# Design review: a three-helix-region minibinder against the bacterial protein TsaB

The target is TsaB, the tRNA (adenosine(37)-N6)-threonylcarbamoyltransferase complex dimerization subunit type 1, from a Bacillota bacterium. It belongs to the machinery that modifies adenosine 37 of certain tRNAs. The structures and the outcomes below were all computed, not measured, so every statement about binding is a prediction.

Target sequence: MLILAVDTATTVASVALVEGERLVAEEVLNIPQRTHSERLLPVMARVLAGAGVEIEEVDGIAVSAGPGSFTGLRIGLGTGKGLAQALDKPLVTVPTLDALAYNYFFPGALVCPLLDAKQGYIYTALYRGEEAGLERLTDYLALTPAELTGLLAGREEPVIFSGDAIGLCGEAVAKTGARAFLVPAASRLPRASSVAFLGRRALEENPGGVPLTVEPLYVRKSAAEINLEKKESDSGGGNG

Starting binder, a 71-residue minibinder: MFESVEEALEVIEFILDALKDRKDIESKILKLLLKGLEKSLKSREGDPEYNRVYFKLGYPFKKHFKRIINR

The two are predicted to dock like this:
Amino acid sequence: MLILAVDTATTVASVALVEGERLVAEEVLNIPQRTHSERLLPVMARVLAGAGVEIEEVDGIAVSAGPGSFTGLRIGLGTGKGLAQALDKPLVTVPTLDALAYNYFFPGALVCPLLDAKQGYIYTALYRGEEAGLERLTDYLALTPAELTGLLAGREEPVIFSGDAIGLCGEAVAKTGARAFLVPAASRLPRASSVAFLGRRALEENPGGVPLTVEPLYVRKSAAEINLEKKESDSGGGNG
Amino acid sequence: MFESVEEALEVIEFILDALKDRKDIESKILKLLLKGLEKSLKSREGDPEYNRVYFKLGYPFKKHFKRIINR
Repeated sequence: MLILAVDTATTVASVALVEGERLVAEEVLNIPQRTHSERLLPVMARVLAGAGVEIEEVDGIAVSAGPGSFTGLRIGLGTGKGLAQALDKPLVTVPTLDALAYNYFFPGALVCPLLDAKQGYIYTALYRGEEAGLERLTDYLALTPAELTGLLAGREEPVIFSGDAIGLCGEAVAKTGARAFLVPAASRLPRASSVAFLGRRALEENPGGVPLTVEPLYVRKSAAEINLEKKESDSGGGNG
Repeated sequence: MFESVEEALEVIEFILDALKDRKDIESKILKLLLKGLEKSLKSREGDPEYNRVYFKLGYPFKKHFKRIINR
């Protein structure tokens, strides 16, 4: 089963081609922002050309579906929908945090991918590494760094941190102390290879994939009403 | 950016015809994306998200086309 995967959920653009358990080709571009819309088509062409694969040989399309950049998610998902429709091939979506956690995990350790959600928030979820995969322990969350400290409180396992927002979460990492492990830098980037492997598993379980009307996964920050209220002094503390 | 569905369909058909004999990978991907958008715009089961990406967000079809024909 040959899977073409796309991840444009962050400022990182990635395309991968996977056949069974083999990563055939992957390109990852982590360049200060130009538009994904101009970059994605040439990247896909290079990955397919480098693999010696015609686009029609692809058996399925996997796309990172969020949480992440509003514009980036739409470009990636729209491209995946367009290819799947035109090729008459199944589309599957992979949660962005699942793919990021899949980049690097270890049995018995917690995995905590951290993505910058802007405005002082991060996207995260907590996973436990198992021999052949990950068990997600929480919902997909939009938290402040302080709330992340609370999420990790009372956990005694080693914690593997990844993503582009580790630097925003310094207190949570410091409180984890000697149990904190930061993934190698190359594994902190969203990888279309992880989207492809997880997407292949999803297609094996549901060969039809998802409807082409599928929408990005949107994770709400804890009530939009609290955007500035917590940064404003106690004048807004009257519970609104 | 297209101003109407009718304008978009005209531009799509122009590009598809201009590229019909091209066999390079980038041309094939562009033709596939445009055929998908055409099908979606003509069908009322069409996907508003897909249409929005390519119709209103300005996915640079003209730019990709010019790059392909000028190389």

The site lies mostly on target helices. Its greasy part is formed by Leu41, Met44, Ala45, Leu48, Ala49 and Ile55, continuing through Ile75, Leu83, Ala86 and Leu87. Gly78, Thr79 and Gly82 leave shallow ground between them. Charges surround it: Glu38, Glu54, Glu56 and Glu215 are negative, Arg39, Arg74 and Lys81 positive.

The binder met this site with its second and third helices. From helix 2, Ile25, Ile29, Leu30, Leu32 and Leu33 covered greasy ground, while Lys28 formed salt bridges with the target's Glu54 and Glu56. From helix 3, Glu49 paired with Arg74 and Lys63 with Glu38. Each round below was compared with the reference, meaning the best design so far.

## Round 1: positions 49, 50 and 59

With aspartate in place of Glu49, arginine in place of Tyr50 and aspartate in place of Tyr59, predicted affinity toward the target was largely lost, and the reference stayed. Glu49 had paired with the target's Arg74, Tyr50 had lain against Gly78, Lys81 and Gly82, and Tyr59 had lightly touched Ser37, Leu41, Ile75 and Thr79. The model could not place the variant with confidence, so there were no new contacts to read. One possible reason is the charge that Asp59 brought near Leu41 and Ile75.

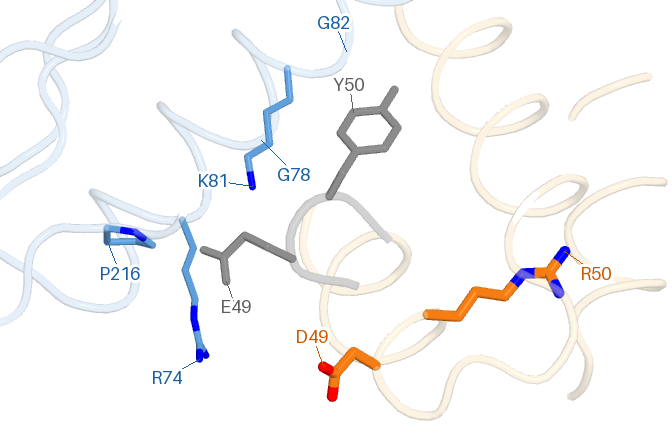
Glu49 to Asp and Tyr50 to Arg, old side chains gray and new ones orange, laid onto the earlier pose near the target's Arg74, Gly78, Lys81, Gly82 and Pro216 in blue. These views use one predicted model apiece and draw its polar contacts as dashes; the text counts only contacts that most of the models share.

## Round 2: positions 33, 60 and 61

For the variant with alanine in place of Leu33, valine in place of Pro60 and tyrosine in place of Phe61, binding was expected to be far stronger than the reference's, and it became the new reference. Ala33 gave up contact with the target's Thr79 and Gly82, keeping only light touches on Leu41 and Leu83. Val60 stayed on Glu38. Phe61 had made no steady contact, whereas Tyr61 lay on Leu41 and hydrogen-bonded to Thr79. The hydroxyl that phenylalanine lacks may have helped, but the whole pose also shifted, so no single substitution earns the credit.

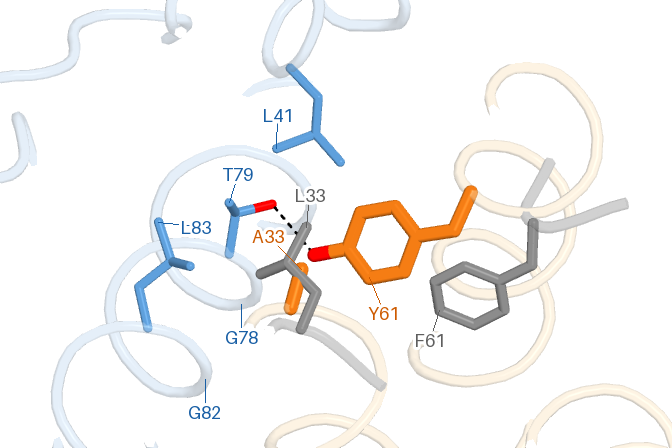
Leu33 to Ala and Phe61 to Tyr, near the target's Leu41, Gly78, Thr79, Gly82 and Leu83.

## Round 3: positions 32, 53 and 56

The binder with proline in place of Leu32, glutamine in place of Val53 and glutamate in place of Lys56 was predicted to underperform the reference by a wide margin, so it was dropped. Pro32 lost the target's Ile55 and Ala86, keeping Leu87 and adding Leu83. Gln53 stayed on Arg74, and Glu56 exchanged a salt bridge with Glu38 for one with Arg74. Lys28 lost its bridge to Glu56. Proline fits poorly within a helix, which may explain much of the drop.

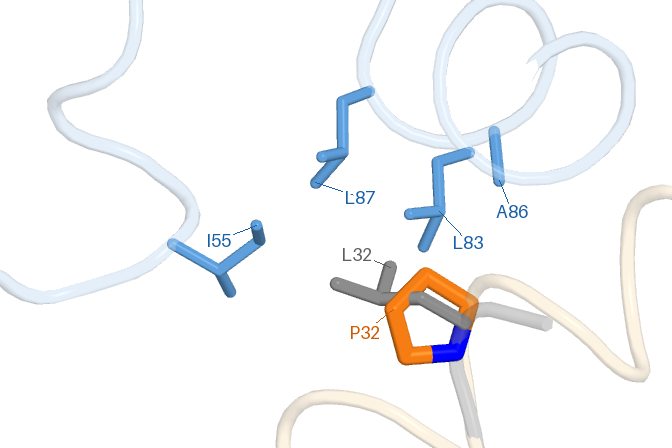
Leu32 to Pro, near the target's Ile55, Leu83, Ala86 and Leu87.

## Round 4: positions 28, 56 and 60

Putting glutamine in place of Lys28, glutamate in place of Lys56 and alanine in place of Val60 was predicted to make binding far weaker, and the reference stood. Lys28 had bridged the target's Glu54 and Glu56; Gln28 only grazed Glu56. Glu56 of the binder gave up its predecessor's salt bridge with Glu38 for a hydrogen bond to Ser37. Ala60 rested on Ser37 and Glu38. The likeliest cost was charge: neutral glutamine cannot form the salt bridges that lysine made.

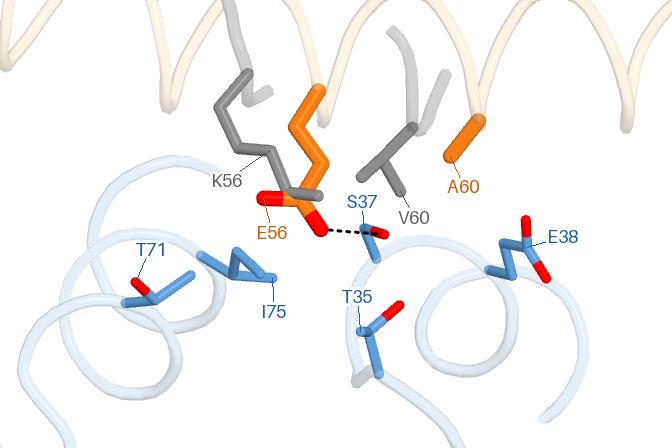
Lys56 to Glu and Val60 to Ala, near the target's Thr35, Ser37, Glu38, Thr71 and Ile75.

## Round 5: positions 25, 36 and 67

In the presence of glutamate in place of Ile25, glutamate in place of Gly36 and aspartate in place of Arg67, predicted binding appeared greatly diminished, and the reference was kept. Ile25 had covered the target's Ala45 and Leu48, Gly36 had brushed Gly82 and Gln85, and Arg67 had sat near the like-charged Arg39. No trustworthy pose emerged for the variant. A charged side chain facing Ala45 and Leu48 is a plausible culprit.

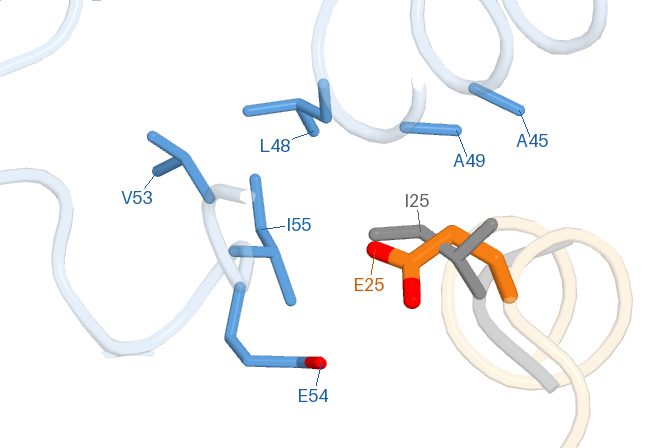
Ile25 to Glu, laid onto the earlier pose near the target's Ala45, Leu48, Ala49, Val53, Glu54 and Ile55.

## Round 6: positions 25, 50, 53 and 64

With threonine in place of Ile25, lysine in place of Tyr50, glutamine in place of Val53 and asparagine in place of His64, predicted affinity was gained, and this variant became the reference. Thr25 kept the target's Ala45 and Leu48. Tyr50 had hydrogen-bonded to Glu215; Lys50 formed a salt bridge with it. Gln53 stayed on Arg74 and added a hydrogen bond. Asn64 kept Leu41 but let go of Pro42. Lysine's charge plausibly suited Glu215, though the four changes were not separated.

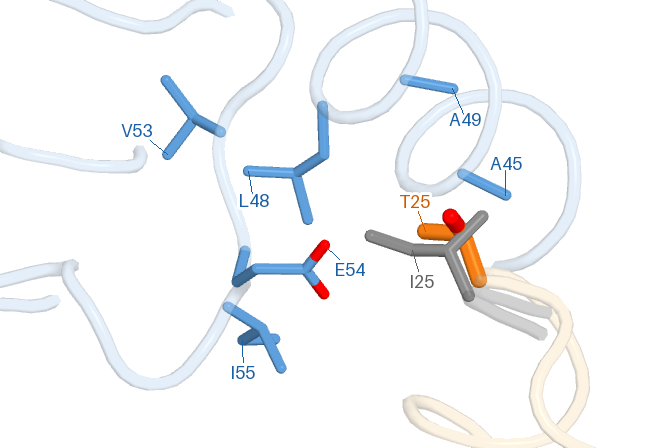
Ile25 to Thr, near the target's Ala45, Leu48, Ala49, Val53, Glu54 and Ile55.

## Round 7: positions 35, 39 and 67

For the variant with arginine in place of Lys35, histidine in place of Lys39 and glutamate in place of Arg67, binding was expected to be stronger than the reference's, and it was carried forward. Arg35 touched the target's Ala86 as lightly as lysine had, and His39 stayed on Gln85. Arg67 had lain on Pro42, while Glu67 formed a salt bridge with Arg39. That new pairing of opposite charges is the clearest candidate reason, even though Thr25 lost Leu48 and Lys63 lost its packing on Glu38.

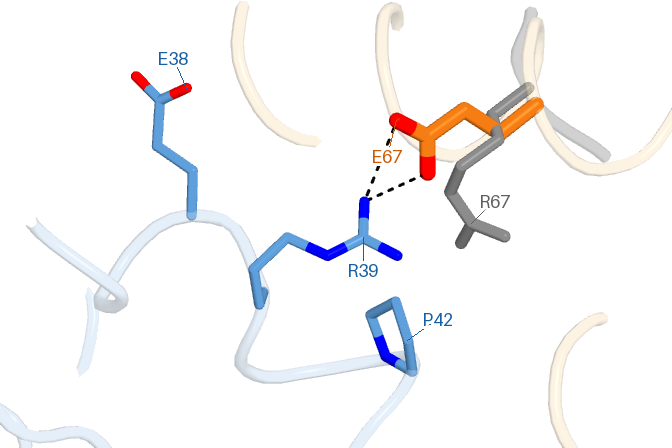
Arg67 to Glu, near the target's Glu38, Arg39 and Pro42.

## Round 8: positions 25, 29, 50 and 64

The binder with leucine in place of Thr25, methionine in place of Ile29, tyrosine in place of Lys50 and histidine in place of Asn64 was predicted to underperform the reference, which remained. Leu25 added the target's Leu48 and Ala49 to Ala45, and Met29 added Ile55. Yet Tyr50 merely grazed Glu215, ending the salt bridge, and His64 lost a hydrogen bond to the backbone of Glu38 while touching Leu41 and Pro42. Extra greasy contact apparently did not repay the lost polar links.

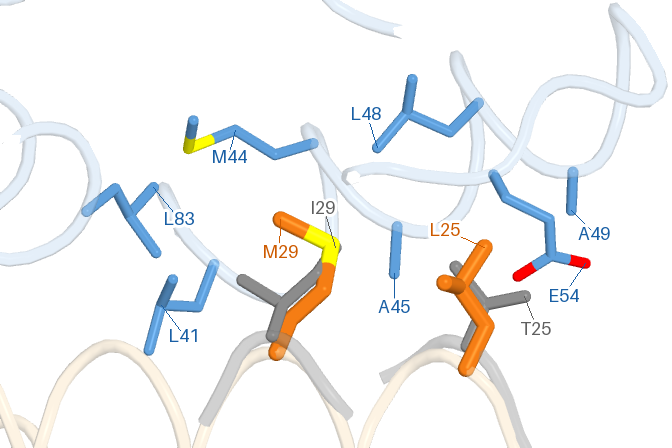
Thr25 to Leu and Ile29 to Met, near the target's Leu41, Met44, Ala45, Leu48, Ala49, Glu54 and Leu83.

## Round 9: positions 29, 32 and 67

Putting threonine in place of Ile29, phenylalanine in place of Leu32 and leucine in place of Glu67 was predicted to make binding far weaker, leaving the reference unchanged. Ile29 had covered the target's Met44, Ala45 and Leu48, Leu32 had covered Ile55, Ala86 and Leu87, and Glu67 had paired with Arg39. The model gave no dependable placement afterward. Leucine cannot replace that salt bridge, which may be part of the reason.

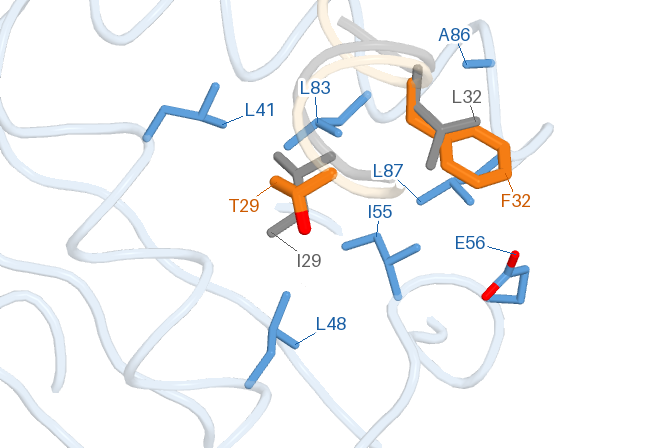
Ile29 to Thr and Leu32 to Phe, near the target's Leu41, Leu48, Ile55, Glu56, Leu83, Ala86 and Leu87.

## Round 10: positions 29, 32 and 56

In the presence of valine in place of Ile29, tyrosine in place of Leu32 and glutamate in place of Lys56, predicted binding appeared enhanced, and the variant became the reference. Val29 touched the target's Leu41, Met44 and Ile55. Tyr32 kept Ile55, Ala86 and Leu87, and added packing and a hydrogen bond to Glu56. On the binder, Lys56 had sat near the like-charged Arg74; Glu56 formed a salt bridge with it. Replacing repulsion with attraction probably helped, but Tyr32 may have too.

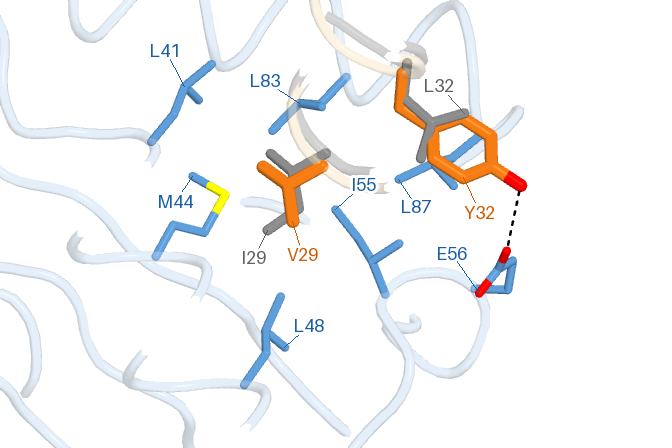
Ile29 to Val and Leu32 to Tyr, near the target's Leu41, Met44, Leu48, Ile55, Glu56, Leu83 and Leu87.

## Round 11: positions 26, 33 and 44

With tyrosine in place of Glu26, arginine in place of Ala33 and histidine in place of Arg44, predicted affinity was largely lost, and the reference held. Glu26 had rested on the target's Ala45, Ala33 on Leu41, and Arg44, in a loop, had grazed Thr213. The variant's pose was too uncertain to interpret. A long, charged arginine where a small alanine had met Leu41 is a reasonable suspect.

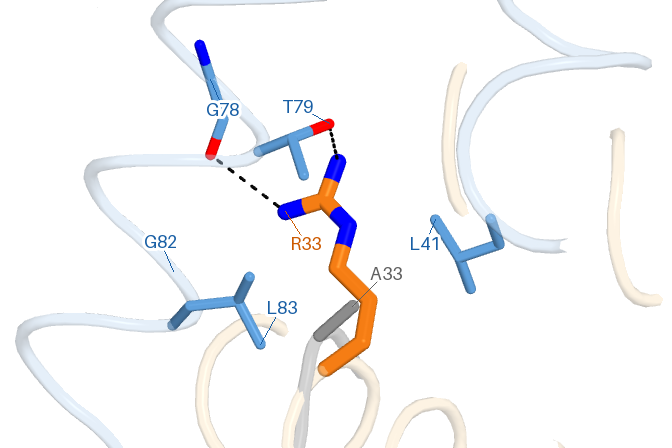
Ala33 to Arg, near the target's Leu41, Gly78, Thr79, Gly82 and Leu83.

## Round 12: positions 32, 61 and 67

For the variant with leucine in place of Tyr32, histidine in place of Tyr61 and arginine in place of Glu67, binding was expected to be far weaker than the reference's, so it was set aside. Leu32 kept the target's Ile55, Ala86 and Leu87 but lost the hydrogen bond to Glu56. His61 kept Leu41 but lost the one to Thr79. Arg67 traded its salt bridge with Arg39 for contact with Pro42. Losing three polar links together may account for the drop; their shares are unknown.

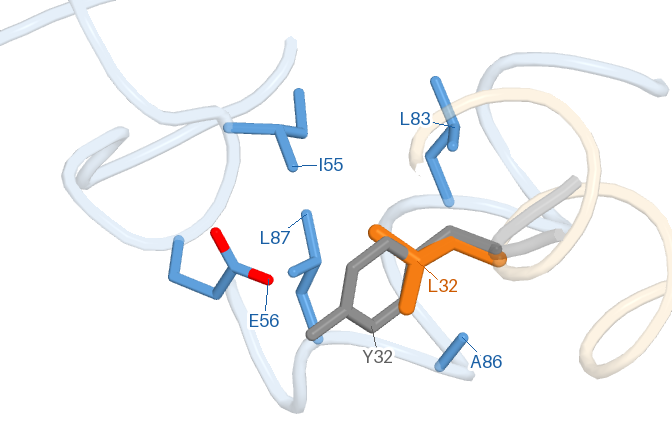
Tyr32 to Leu, near the target's Ile55, Glu56, Leu83, Ala86 and Leu87.

## Round 13: positions 32, 36 and 52

The binder with serine in place of Tyr32, alanine in place of Gly36 and tyrosine in place of Arg52 was predicted to underperform the reference by far, and was not kept. Ser32 only skimmed the target's Ile55, Leu83 and Leu87. Ala36 gained contact with Gly82, and Tyr52 with Arg74, where Arg52 had made none. Lys28 lost its bridge to Glu56. Serine is probably too small to replace tyrosine's broad contact.

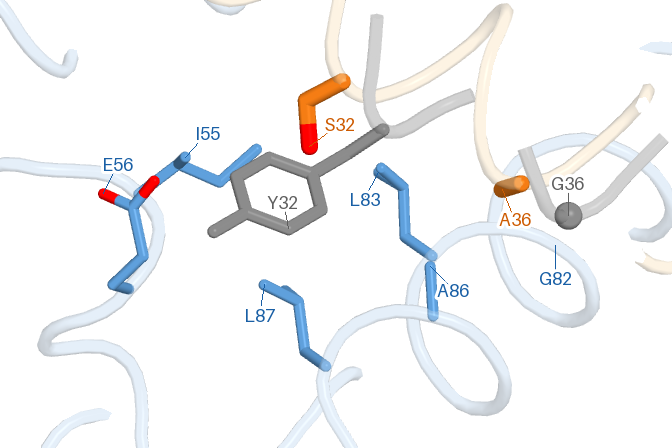
Tyr32 to Ser and Gly36 to Ala, near the target's Ile55, Glu56, Gly82, Leu83, Ala86 and Leu87.

## Round 14: positions 29, 57 and 61

Putting tyrosine in place of Val29, phenylalanine in place of Leu57 and threonine in place of Tyr61 was predicted to make binding far weaker, so the reference stayed. Val29 had touched the target's Leu41, Met44 and Ile55; Leu57 had covered Ile75 and Gly78; Tyr61 had joined Leu41 and Thr79. No reliable pose replaced these contacts. The larger rings at 29 and 57 may have fitted badly, but nothing here confirms it.

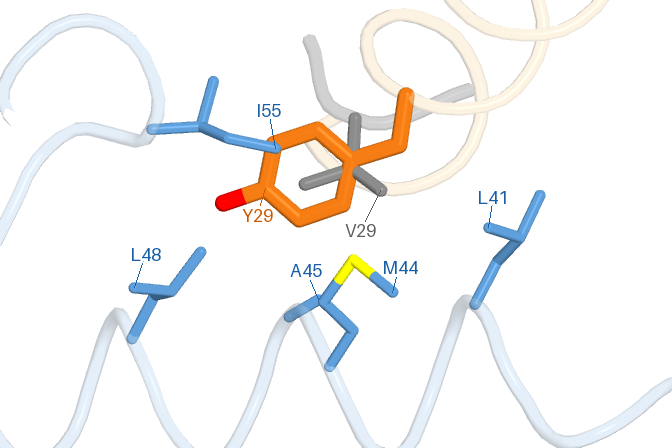
Val29 to Tyr, near the target's Leu41, Met44, Ala45, Leu48 and Ile55.

## Round 15: positions 25, 39, 44 and 61

In the presence of tryptophan in place of Thr25, leucine in place of His39, threonine in place of Arg44 and tryptophan in place of Tyr61, predicted binding appeared greatly diminished, and the reference was retained. Trp25 kept the target's Ala45, Leu48 and Ala49 and reached Gly52, Val53 and Glu54. Leu39 stayed on Gln85; Thr44 touched nothing steadily. Trp61 lay on Leu41 and Thr79 without the hydrogen bond, and Lys50 lost its salt bridge with Glu215. Greater contact area seemingly did not offset those polar losses.

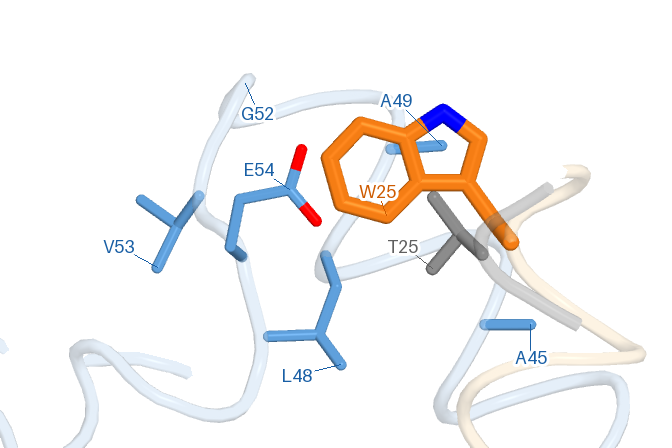
Thr25 to Trp, near the target's Ala45, Leu48, Ala49, Gly52, Val53 and Glu54.

## Round 16: positions 26, 29 and 52

With tyrosine in place of Glu26, alanine in place of Val29 and glutamate in place of Arg52, predicted affinity was largely lost, and the reference was unchanged. Tyr26 covered the target's Ala45 and Ile55, but Ala29 lost Leu41, Met44 and Ile55 altogether. Position 52 made no steady contact before or after. The pose shifted as well. Alanine's small side chain probably left the greasy patch at 29 uncovered.

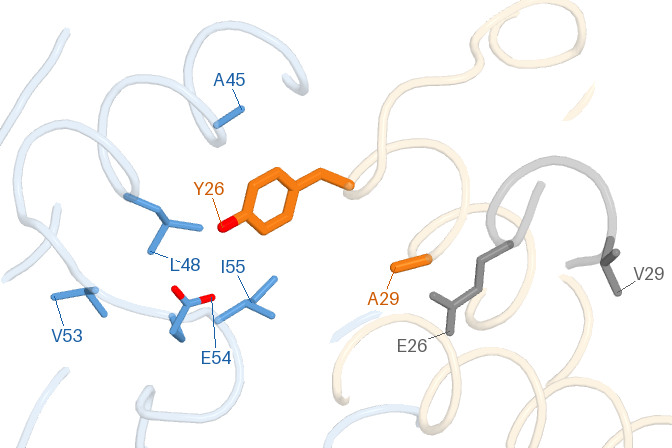
Glu26 to Tyr and Val29 to Ala, with the old binder laid onto the new pose, near the target's Ala45, Leu48, Val53, Glu54 and Ile55.

## Round 17: positions 29, 52 and 56

For the variant with threonine in place of Val29, lysine in place of Arg52 and aspartate in place of Glu56, binding was expected to be weaker than the reference's, and it was not adopted. Thr29 kept the target's Met44 and Ile55 but lost Leu41. Lys52, like Arg52, touched nothing steadily. Asp56 lost the salt bridge with Arg74; its side chain, shorter than glutamate's, may not have reached.

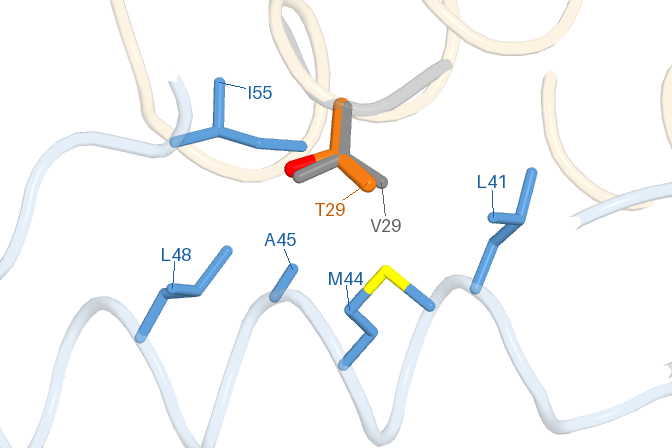
Val29 to Thr, near the target's Leu41, Met44, Ala45, Leu48 and Ile55.

## Round 18: positions 30, 33 and 57

The binder with glutamine in place of Leu30, glutamine in place of Ala33 and methionine in place of Leu57 was predicted to underperform the reference by a wide margin, and was rejected. Gln30 still lay on the target's Leu41, Gln33 moved from Leu41 to Thr79, and Met57 kept Ile75 and Gly78. Tyr61 lost its packing on Leu41. Polar glutamine is a poorer partner for Leu41 than leucine, which may have contributed, but the contacts explain the size of the drop only in part.

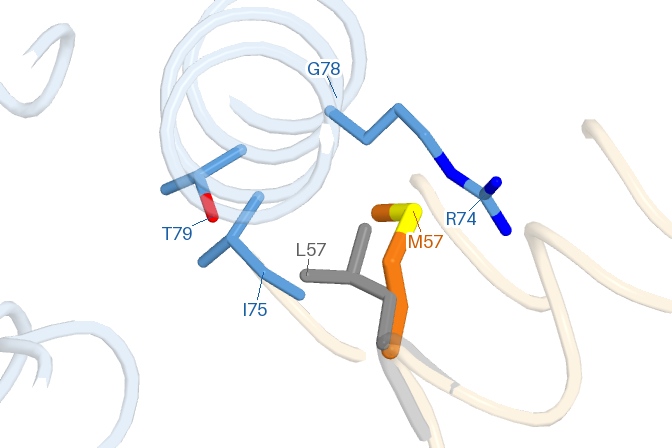
Leu57 to Met, near the target's Arg74, Ile75, Gly78 and Thr79.

## The final design

The best design was the variant from round 10, predicted to bind far better than the starting binder. It carried thirteen substitutions, and its modelled interface was confident.

Final binder: MFESVEEALEVIEFILDALKDRKDTESKVLKYALRGLEHSLKSREGDPEKNRQYFELGYVYKKNFKEIINR

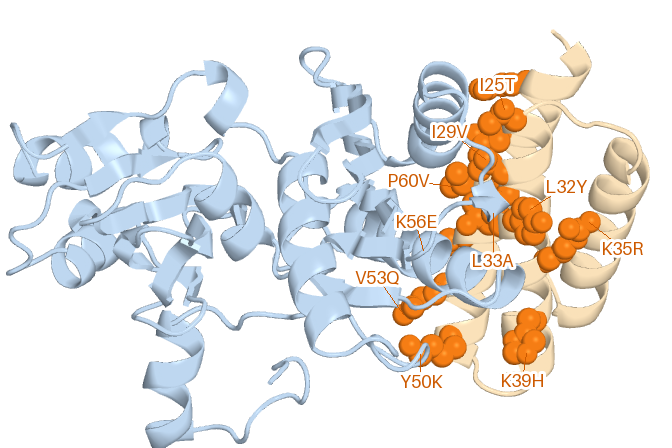
The whole final complex, with the target pale blue, the binder pale orange, and the side chains that differ from the start shown as orange spheres.

## What this target wants from a binder

The predictions favored a helix 2 that covers the greasy patch with modest, well-chosen side chains. Position 25 did best with small, uncharged threonine on the target's Ala45, Leu48 and Ala49; larger leucine and tryptophan gained contacts but came in weaker variants. Position 29 suited isoleucine or valine, and every other residue tried there came in a losing round. Leucine at 30 and alanine at 33 served the ground near Leu41. Tyrosine at 32 combined greasy contact with a hydrogen bond to Glu56; proline, phenylalanine, serine and a return to leucine all accompanied large predicted losses.

Charge needed matching around the rim. Lysine suited position 28, facing Glu54 and Glu56, and position 50, facing Glu215. Glutamate suited position 67, facing Arg39. Glutamate at 56 paired with Arg74 in the final design, yet it also appeared in two losing rounds, so its value may depend on its neighbors.

On helix 3, tyrosine at 61 reached both Leu41 and Thr79, and histidine, threonine and tryptophan all appeared in much weaker variants. Leucine at 57 was best left alone.

The predictions advise against charge on the greasy patch, proline within helix 2, and trading a salt bridge or hydrogen bond for mere bulk. Because substitutions were always tested in groups, these are leanings to test one at a time, not settled rules.